Editing a minibinder against a STAS/SEC14 domain-containing protein from Thalassotalea

Target sequence: MLYRLSFGYIKKLSENTAEVIVNNNVTFTLEMVEEYETFLQQHYSNKLGILVNKINRYTYTPEAQLCIGSLSNIAAFAIVHYHPFDAKQTNILAHARSVDKLNMKTFDGYQLGRECALNWLKLELQNCHS

Starting binder, 86 residues: GLSAREALAKLKEYAKSQKGLTKDAEMKVLRLAIKGIRALTAGDEEESLEYLREANKVYQENSSSKDPPTEEENVEKLLEVVRKAQ

Backbone model:
Amino acid sequence: MLYRLSFGYIKKLSENTAEVIVNNNVTFTLEMVEEYETFLQQHYSNKLGILVNKINRYTYTPEAQLCIGSLSNIAAFAIVHYHPFDAKQTNILAHARSVDKLNMKTFDGYQLGRECALNWLKLELQNCHS
Amino acid sequence: GLSAREALAKLKEYAKSQKGLTKDAEMKVLRLAIKGIRALTAGDEEESLEYLREANKVYQENSSSKDPPTEEENVEKLLEVVRKAQ
Repeated sequence: MLYRLSFGYIKKLSENTAEVIVNNNVTFTLEMVEEYETFLQQHYSNKLGILVNKINRYTYTPEAQLCIGSLSNIAAFAIVHYHPFDAKQTNILAHARSVDKLNMKTFDGYQLGRECALNWLKLELQNCHS
Repeated sequence: GLSAREALAKLKEYAKSQKGLTKDAEMKVLRLAIKGIRALTAGDEEESLEYLREANKVYQENSSSKDPPTEEENVEKLLEVVRKAQ
């Protein structure tokens, strides 16, 4: 099921997995983080794996970088890259969030990265201990 | 002042330092404090204080501390962080 939000789309891939696609040239704001979290809380109640599919170029405000992915039921983020810019943005986010120890892994979209990301999310959801 | 990134990192440290808060409550406090900084930077001191009072309300309602700071004490600490952000 595909859902349109102000910043792009979220696909409900399963009861435990969401795919996020942000529109090209978006600056992802704190308000968009709040919209994103409200959506996830309404559609998911269990441990959740997030596939961030970076098919478009977008950035974050500094405050959005500090706040994205803070829901306690998110077990893992799989980040699929298609451009060197995507890797740079992911590194900036990871550095800003180093104290939070987010469970993030990056994948090359041109080397079956989306498929590998989904497999990794399944493993992380299976290995999640409460 | 501090760069925007440095100021936001200090706010995150402040939110994490609040005794007895859950991770969810820490994030609510952090987001309200960020909105306060944005309002103050835009020159709207009244809106900034409103956000900071709301941040304190979230703290007071969600703290397990037996002797939490007063509203005045907690708002003043948040204002100190905001001043350092400038």

The site was mostly helical. In its middle, the target offered a largely nonpolar patch of Leu30, Pro62, Leu66 and Cys67, with Ser70 in a nearby loop. Target Glu31, Glu34, Glu37 and Glu63 formed an acidic border, while Arg97 and Asp100 lay on another flank. The binder met this surface with its first two helices. Everything said here about structures and binding comes from computational prediction, with nothing measured.

Variant 1. R5S+D24N+M27E left computed binding about where it had been. Binder Arg5 had hydrogen-bonded to target Gln65, while binder Asp24 had grazed target Ser72 and binder Met27 had rested against target Cys67 and Ser70. The variant could not be placed reliably, so the contacts offered no explanation for the tie. The starting design was kept.

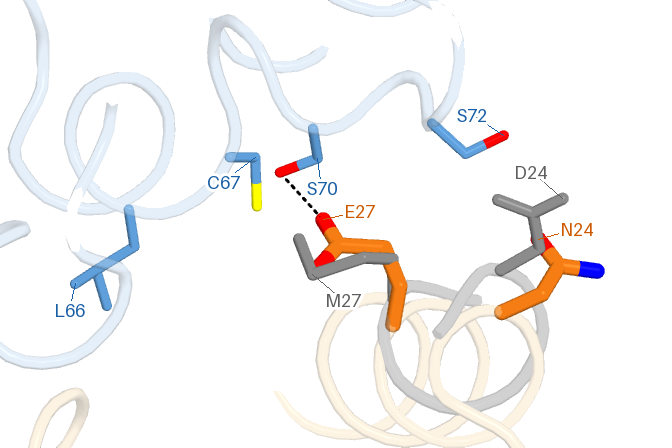
M27E and D24N near target Leu66, Cys67, Ser70 and Ser72, with old side chains in gray, new ones in orange and target residues in blue. Dashes in these pictures mark polar contacts in a single prediction; the description keeps to bonds found in a majority of the models.

Variant 2. With L8F+K35F, the modelled interface deteriorated. Binder Leu8 in helix 1 had fitted against target Pro62, Glu63 and Leu66, and binder Lys35 in helix 2 had touched target Leu30 and formed a salt bridge with Glu34. No dependable binding mode emerged. Crowding at position 8 or the lost charge at 35 could have been responsible, and both edits were dropped.

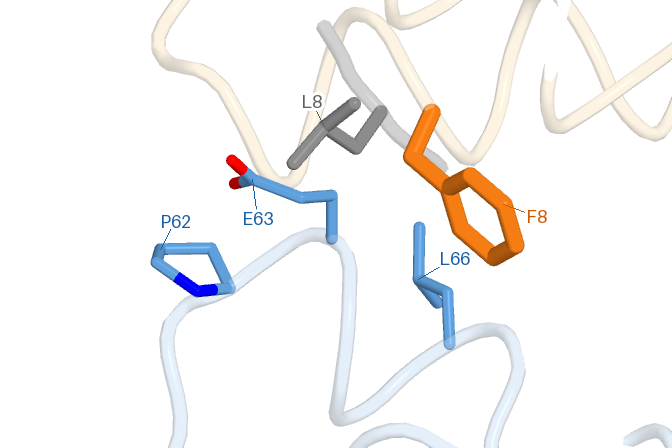
L8F beside target Pro62, Glu63 and Leu66, with the variant laid onto the earlier design's pose.

Variant 3. K35R was computed to be favorable. The binder's lysine had paired with target Glu34 and leaned on Leu30, whereas the arginine bridged both Glu31 and Glu34 of the target. Its broad guanidinium group can share hydrogen bonds between neighboring carboxylates, which probably suited this acidic border. This became the best design so far.

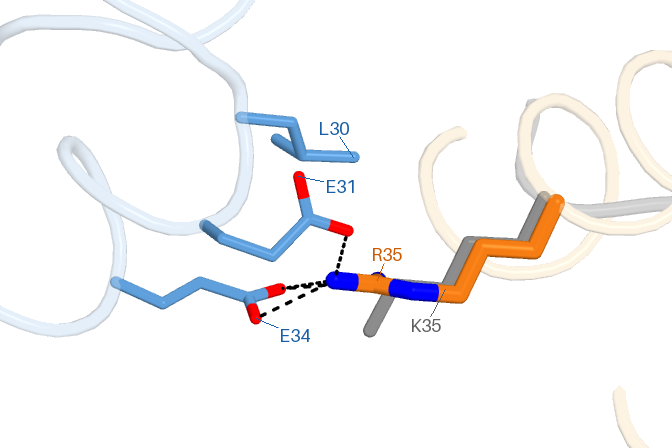
K35R with target Leu30, Glu31 and Glu34.

Variant 4. R5Q made no real difference to computed binding. In the best design so far, binder Arg5 lay against target Pro62 and hydrogen-bonded to Gln65, while the shorter glutamine only brushed Pro62. That hydrogen bond apparently contributed little, as is common at an interface's edge, where water competes. Arg5 stayed.

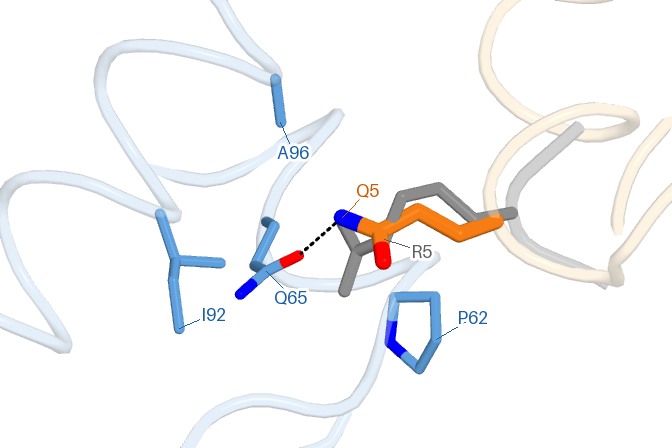
R5Q near target Pro62, Gln65, Ile92 and Ala96.

Variant 5. After V75I, the modelled interface was essentially unchanged. Binder position 75 sat in helix 4, and neither valine nor isoleucine made lasting contact with the target. The extra carbon seemed to be tolerated, but it was not carried forward.

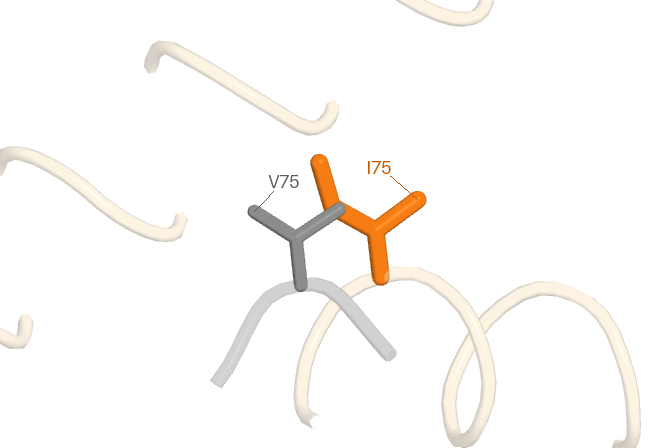
V75I, with no target residue close enough to be drawn.

Variant 6. Computed binding went down sharply with R31L. Binder Arg31, in helix 2, had packed against target Leu30 and Cys67, formed salt bridges with Glu34 and Glu37, and hydrogen-bonded to the Cys67 backbone. Leucine can supply nonpolar surface but none of those polar interactions, which may be why the variant had no convincing placement. The arginine was retained.

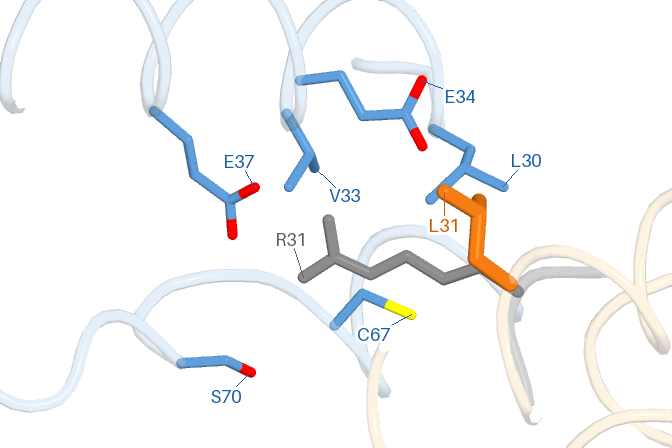
R31L near target Leu30, Glu34, Glu37 and Cys67, with the variant laid onto the earlier design's pose.

Variant 7. K12E was computed to be about neutral. Binder Lys12, in helix 1, had touched target Leu66, hydrogen-bonded to its backbone and paired with Asp100, but it also sat close to the like charge of target Arg97. Glutamate kept only the packing on Leu66. With both charges present on this flank, gains and losses may have cancelled on reversing the sign. Lys12 remained.

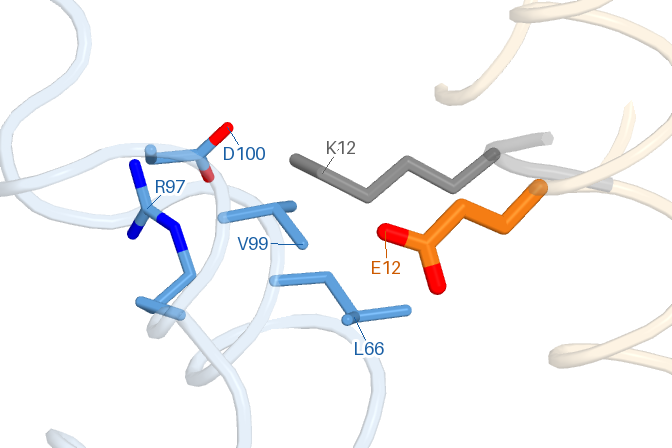
K12E among target Leu66, Arg97, Val99 and Asp100.

Variant 8. R31M was computed to be strongly unfavorable, and the binder's position on the target became uncertain. Methionine is long and flexible enough to mimic the arginine stalk that had lain along target Leu30 and Cys67, but it has no charged tip for Glu34, Glu37 or the Cys67 backbone. Together with R31L, this suggested that nonpolar packing alone was insufficient here. The edit was discarded.

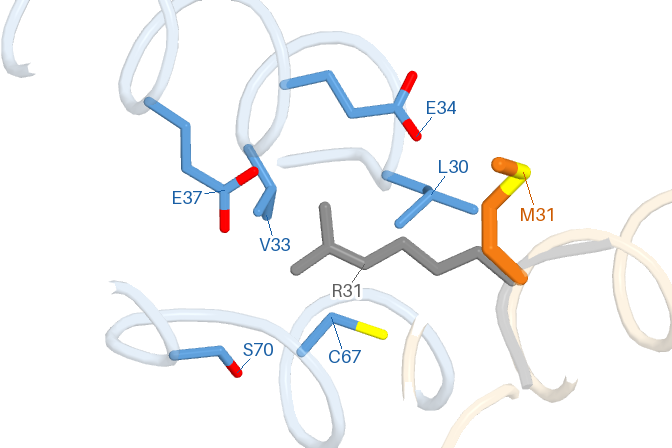
R31M near target Leu30, Glu34, Glu37 and Cys67, with the variant laid onto the earlier design's pose.

Variant 9. With L30F+I37L, the modelled interface improved greatly. Binder Leu30 in helix 2 had only just reached target Cys67, whereas Phe30 packed against both Leu66 and Cys67. Binder Ile34 also picked up contact with the target's Leu30. Binder position 37 had no persistent target contact before or after. The ring plausibly filled spare room over the nonpolar patch, although neither edit was tested alone. Both entered the best design so far.

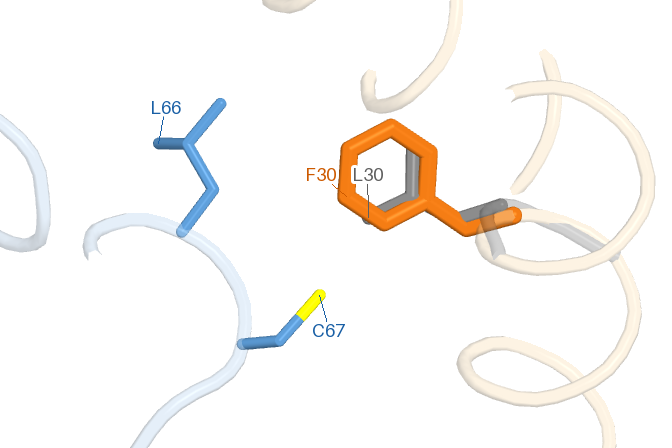
L30F against target Leu66 and Cys67.

Variant 10. Computed binding went down with L8Y+M27Q+R38T, and the binder docked differently. Binder Leu8 had covered target Pro62 and Glu63, but Tyr8 lay on Cys67 and Ser70 and hydrogen-bonded to Glu37. Binder Met27 had occupied that Cys67 and Ser70 surface, while Gln27 merely skimmed target Glu34. Binder Thr38 sat against target Pro62, Glu63 and Leu66, without the salt bridges Arg38 had made to Glu31 and Glu63. The new contacts belonged to a rearranged complex and apparently did not repay the losses, so no edit was kept.

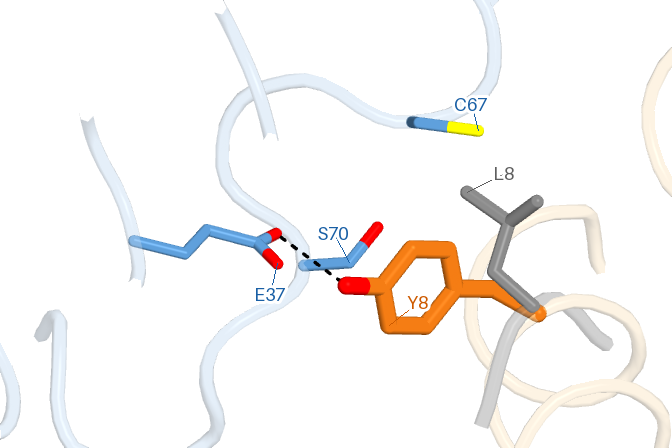
L8Y with target Glu37, Cys67 and Ser70, with the old binder laid onto the new pose.

Variant 11. R38Y made the modelled interface deteriorate severely. Binder Arg38, further along helix 2, had bridged target Glu31 and Glu63, and with tyrosine no trustworthy complex was obtained. A hydroxyl can donate a hydrogen bond but cannot offset the acids' charge. Since the neutral threonine had also appeared in a poorer variant, positive charge probably mattered here, and Arg38 stayed.

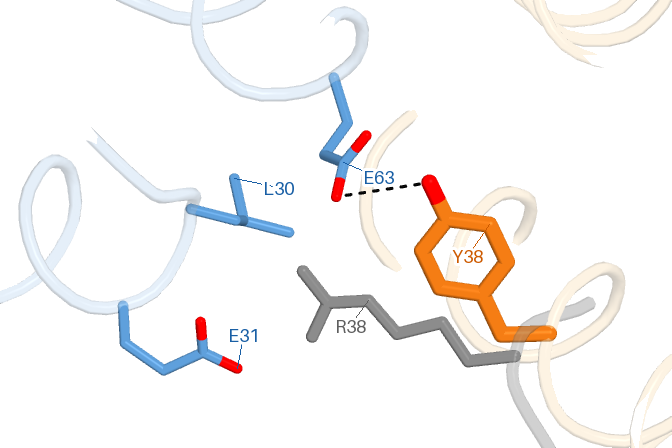
R38Y near target Leu30, Glu31 and Glu63.

Variant 12. A9S+R31Y+I34M was computed to be highly unfavorable. Binder Ala9 had made glancing contact with target Leu66, binder Ile34 had packed on target Leu30 and Glu63, and binder Arg31 had held target Glu34, Glu37 and the Cys67 backbone. The variant's docking was too uncertain to interpret. Given the earlier single edits, losing Arg31 could have been enough, which left the other two edits unjudged. All three were dropped.

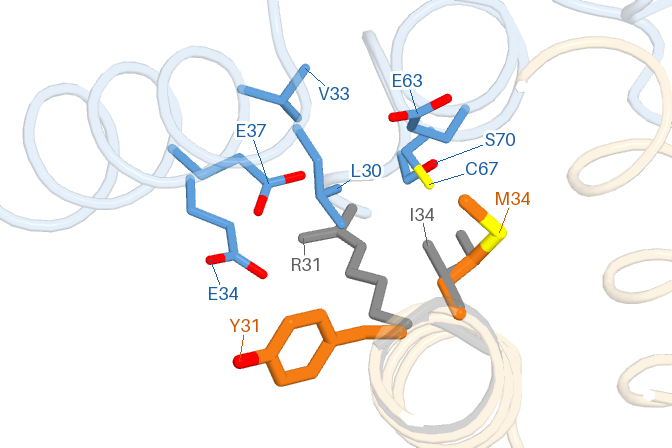
R31Y and I34M near target Leu30, Glu34, Glu37, Glu63 and Cys67, with the variant laid onto the earlier design's pose.

Variant 13. Computed binding went up with A9F. The small alanine on binder helix 1 had hardly reached target Leu66, whereas phenylalanine packed on Leu66 and extended to Ala96. The ring likely buried nonpolar surface that a methyl group had left open. As a lone edit it could be credited with the gain, and it joined the best design so far.

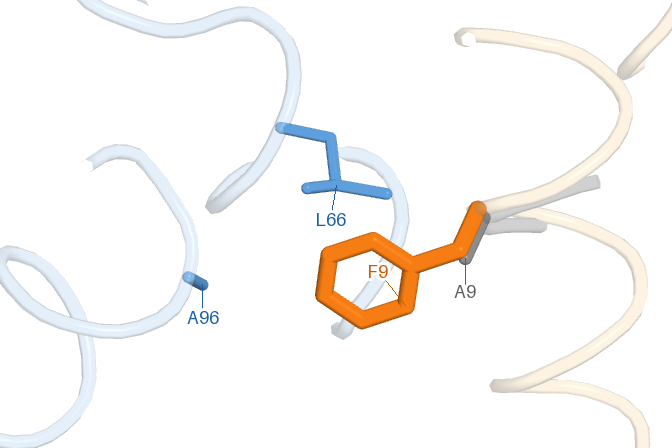
A9F beside target Leu66 and Ala96.

Variant 14. The modelled interface deteriorated badly with L8Y+F9M+R35H, and no reliable arrangement was found. The edits removed binder Leu8 from target Pro62 and Glu63, binder Phe9 from target Leu66 and Ala96, and binder Arg35 from target Glu31 and Glu34. Histidine is shorter than arginine and mostly uncharged at neutral pH, so it was probably a weak partner for those acids. An aromatic at position 8 had again accompanied a decline, though never by itself. Nothing was kept.

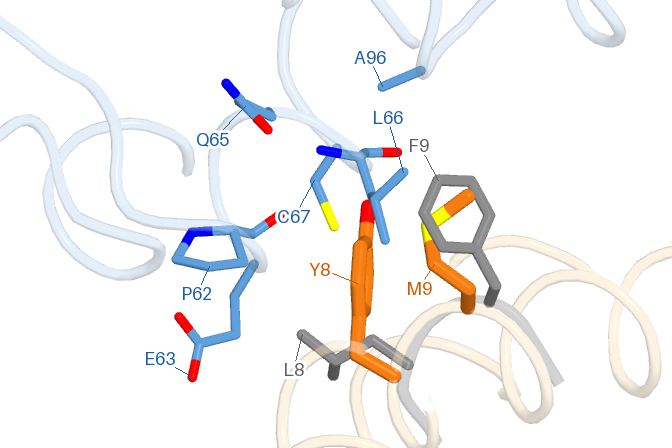
L8Y and F9M near target Pro62, Glu63, Leu66 and Ala96, with the variant laid onto the earlier design's pose.

Variant 15. V29I had no appreciable effect on computed binding. Although binder position 29 belonged to helix 2, neither valine nor isoleucine consistently touched the target, so the added carbon had no obvious way to help. The best design so far was unchanged.

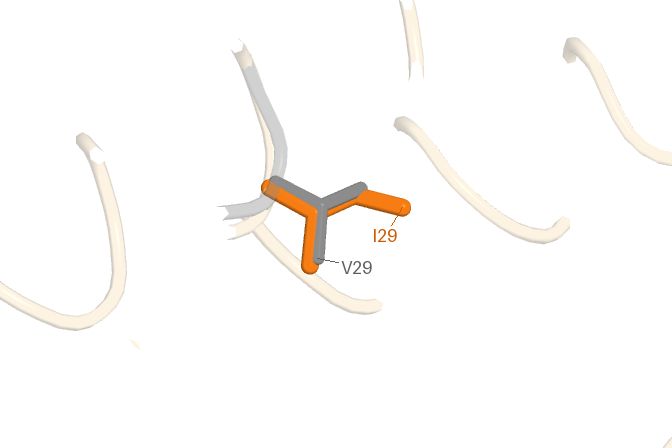
V29I, with no target residue near enough to appear.

Variant 16. K16Y+M27Y+R31N sent computed binding far down. Binder Tyr16 lost the lysine's contacts with target Val99 and Asp100. Binder Asn31 scarcely reached target Leu30 and Cys67, and the salt bridges to Glu34 and Glu37 disappeared. Binder Tyr27 kept methionine's packing on target Cys67 and Ser70 and added hydrogen bonds to Glu37 and the Cys67 backbone, while binder Asp24 gained one to target Ser72. Elsewhere, binder Phe9, Lys12 and Arg35 lost their contacts with target Ala96, Leu66 and Glu31, respectively. The new hydrogen bonds seemingly could not replace Arg31 and these other contacts, and the variant was set aside.

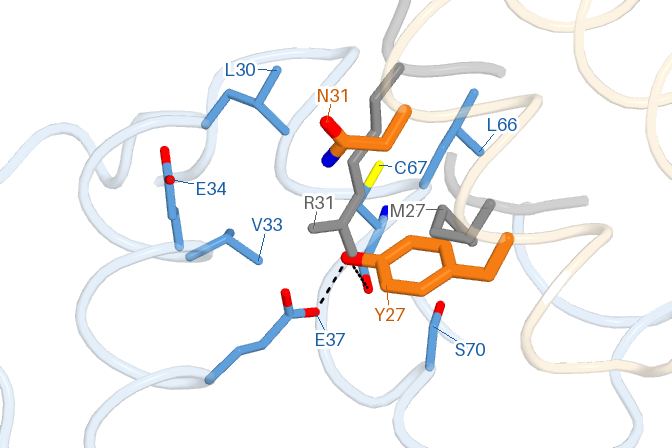
M27Y and R31N among target Leu30, Glu34, Glu37, Cys67 and Ser70.

Variant 17. F9I+R31L+R35M was computed to be very unfavorable, with no credible docking. Binder Phe9 had spanned target Leu66 and Ala96, and the two binder arginines had together engaged target Glu31, Glu34 and Glu37. Nonpolar replacements presumably left those acids without partners. R31L had already caused a steep predicted drop alone, so little could be inferred about the other edits, and none was retained.

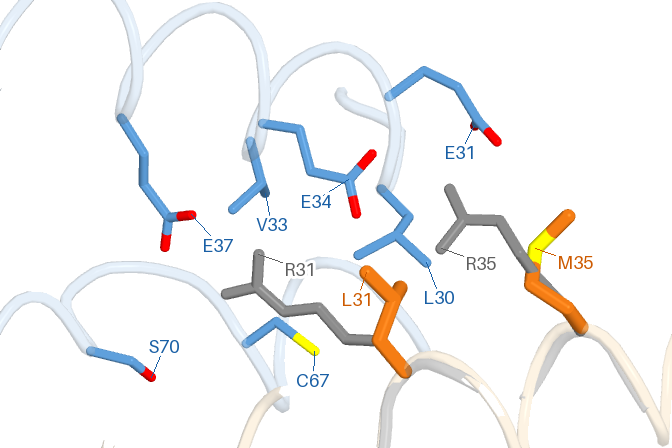
R31L and R35M near target Leu30, Glu31, Glu34, Glu37 and Cys67, with the variant laid onto the earlier design's pose.

Variant 18. With K16A+V29I+P69V, the modelled interface improved. Binder Lys16 in helix 1 had touched target Val99 and paired with Asp100, while alanine made no lasting contact. Binder Lys12 also lost its hydrogen bond to the target's Leu66 backbone. Binder positions 29 and 69, the latter in a loop, stayed clear of the target, so the contacts did not explain the gain. V29I alone had been neutral, which hinted at K16A, P69V or the combination. All three edits were carried forward.

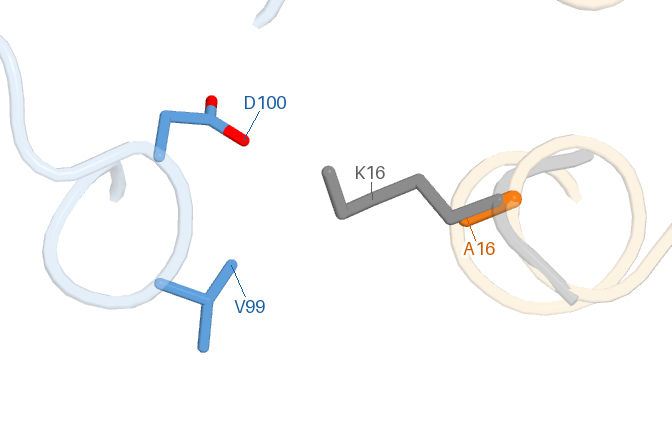
K16A near target Val99 and Asp100.

Variant 19. Computed binding went down steeply with K12R+F30Y. Binder Lys12 had packed on target Leu66 and paired with Asp100 near Arg97, whereas Arg12 held no stable contact. Binder Tyr30 kept target Cys67 but lost the phenylalanine's contact with Leu66. Both positions thus let go of Leu66, which even the neutral K12E had continued to touch. The tyrosine hydroxyl may have fitted poorly on the nonpolar patch, but the two edits could not be separated, and neither was kept.

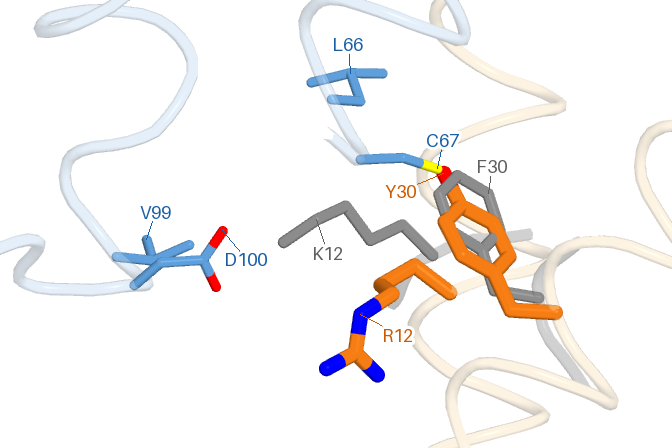
K12R and F30Y with target Leu66, Cys67, Val99 and Asp100.

The best design overall was variant 18, carrying A9F+K16A+V29I+L30F+K35R+I37L+P69V. Its interface was predicted with confidence, and its computed binding was far above that of the starting design.

Final sequence: GLSAREALFKLKEYAASQKGLTKDAEMKIFRLAIRGLRALTAGDEEESLEYLREANKVYQENSSSKDPVTEEENVEKLLEVVRKAQ

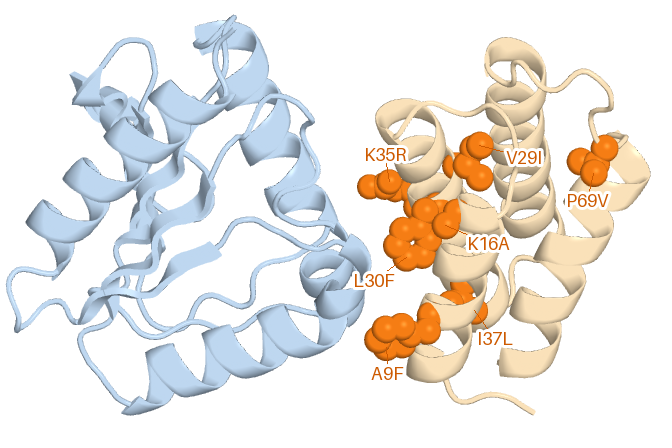
The whole final complex, with the target in pale blue, the binder in pale orange and side chains that differ from the start as orange spheres.

For this target, the predictions favored positive charge along the acidic border. Binder Arg31, reaching target Glu37 and the Cys67 backbone, had the strongest support, since every variant replacing it fared far worse. Arginine was also preferred over lysine at binder position 35, facing target Glu31 and Glu34, and over tyrosine at 38, facing Glu31.

Beside those charges, the predictions favored nonpolar cover around target Leu66. Binder Phe9 reached Leu66 and Ala96, and binder Phe30, introduced together with Leu37, covered Leu66 and Cys67. Binder Leu8, Met27 and Ile34 completed the packing, though none was tested alone. The binder's polar contacts to target Gln65 and Asp100 appeared less important, and conservative edits away from the interface did little by themselves.

The clearest thing to avoid, by these predictions, was a neutral side chain at binder position 31, 35 or 38, although the evidence at 35 came only from combined edits. With the same caveat, the models argued against aromatics at position 8 and against pairing Arg12 with Tyr30.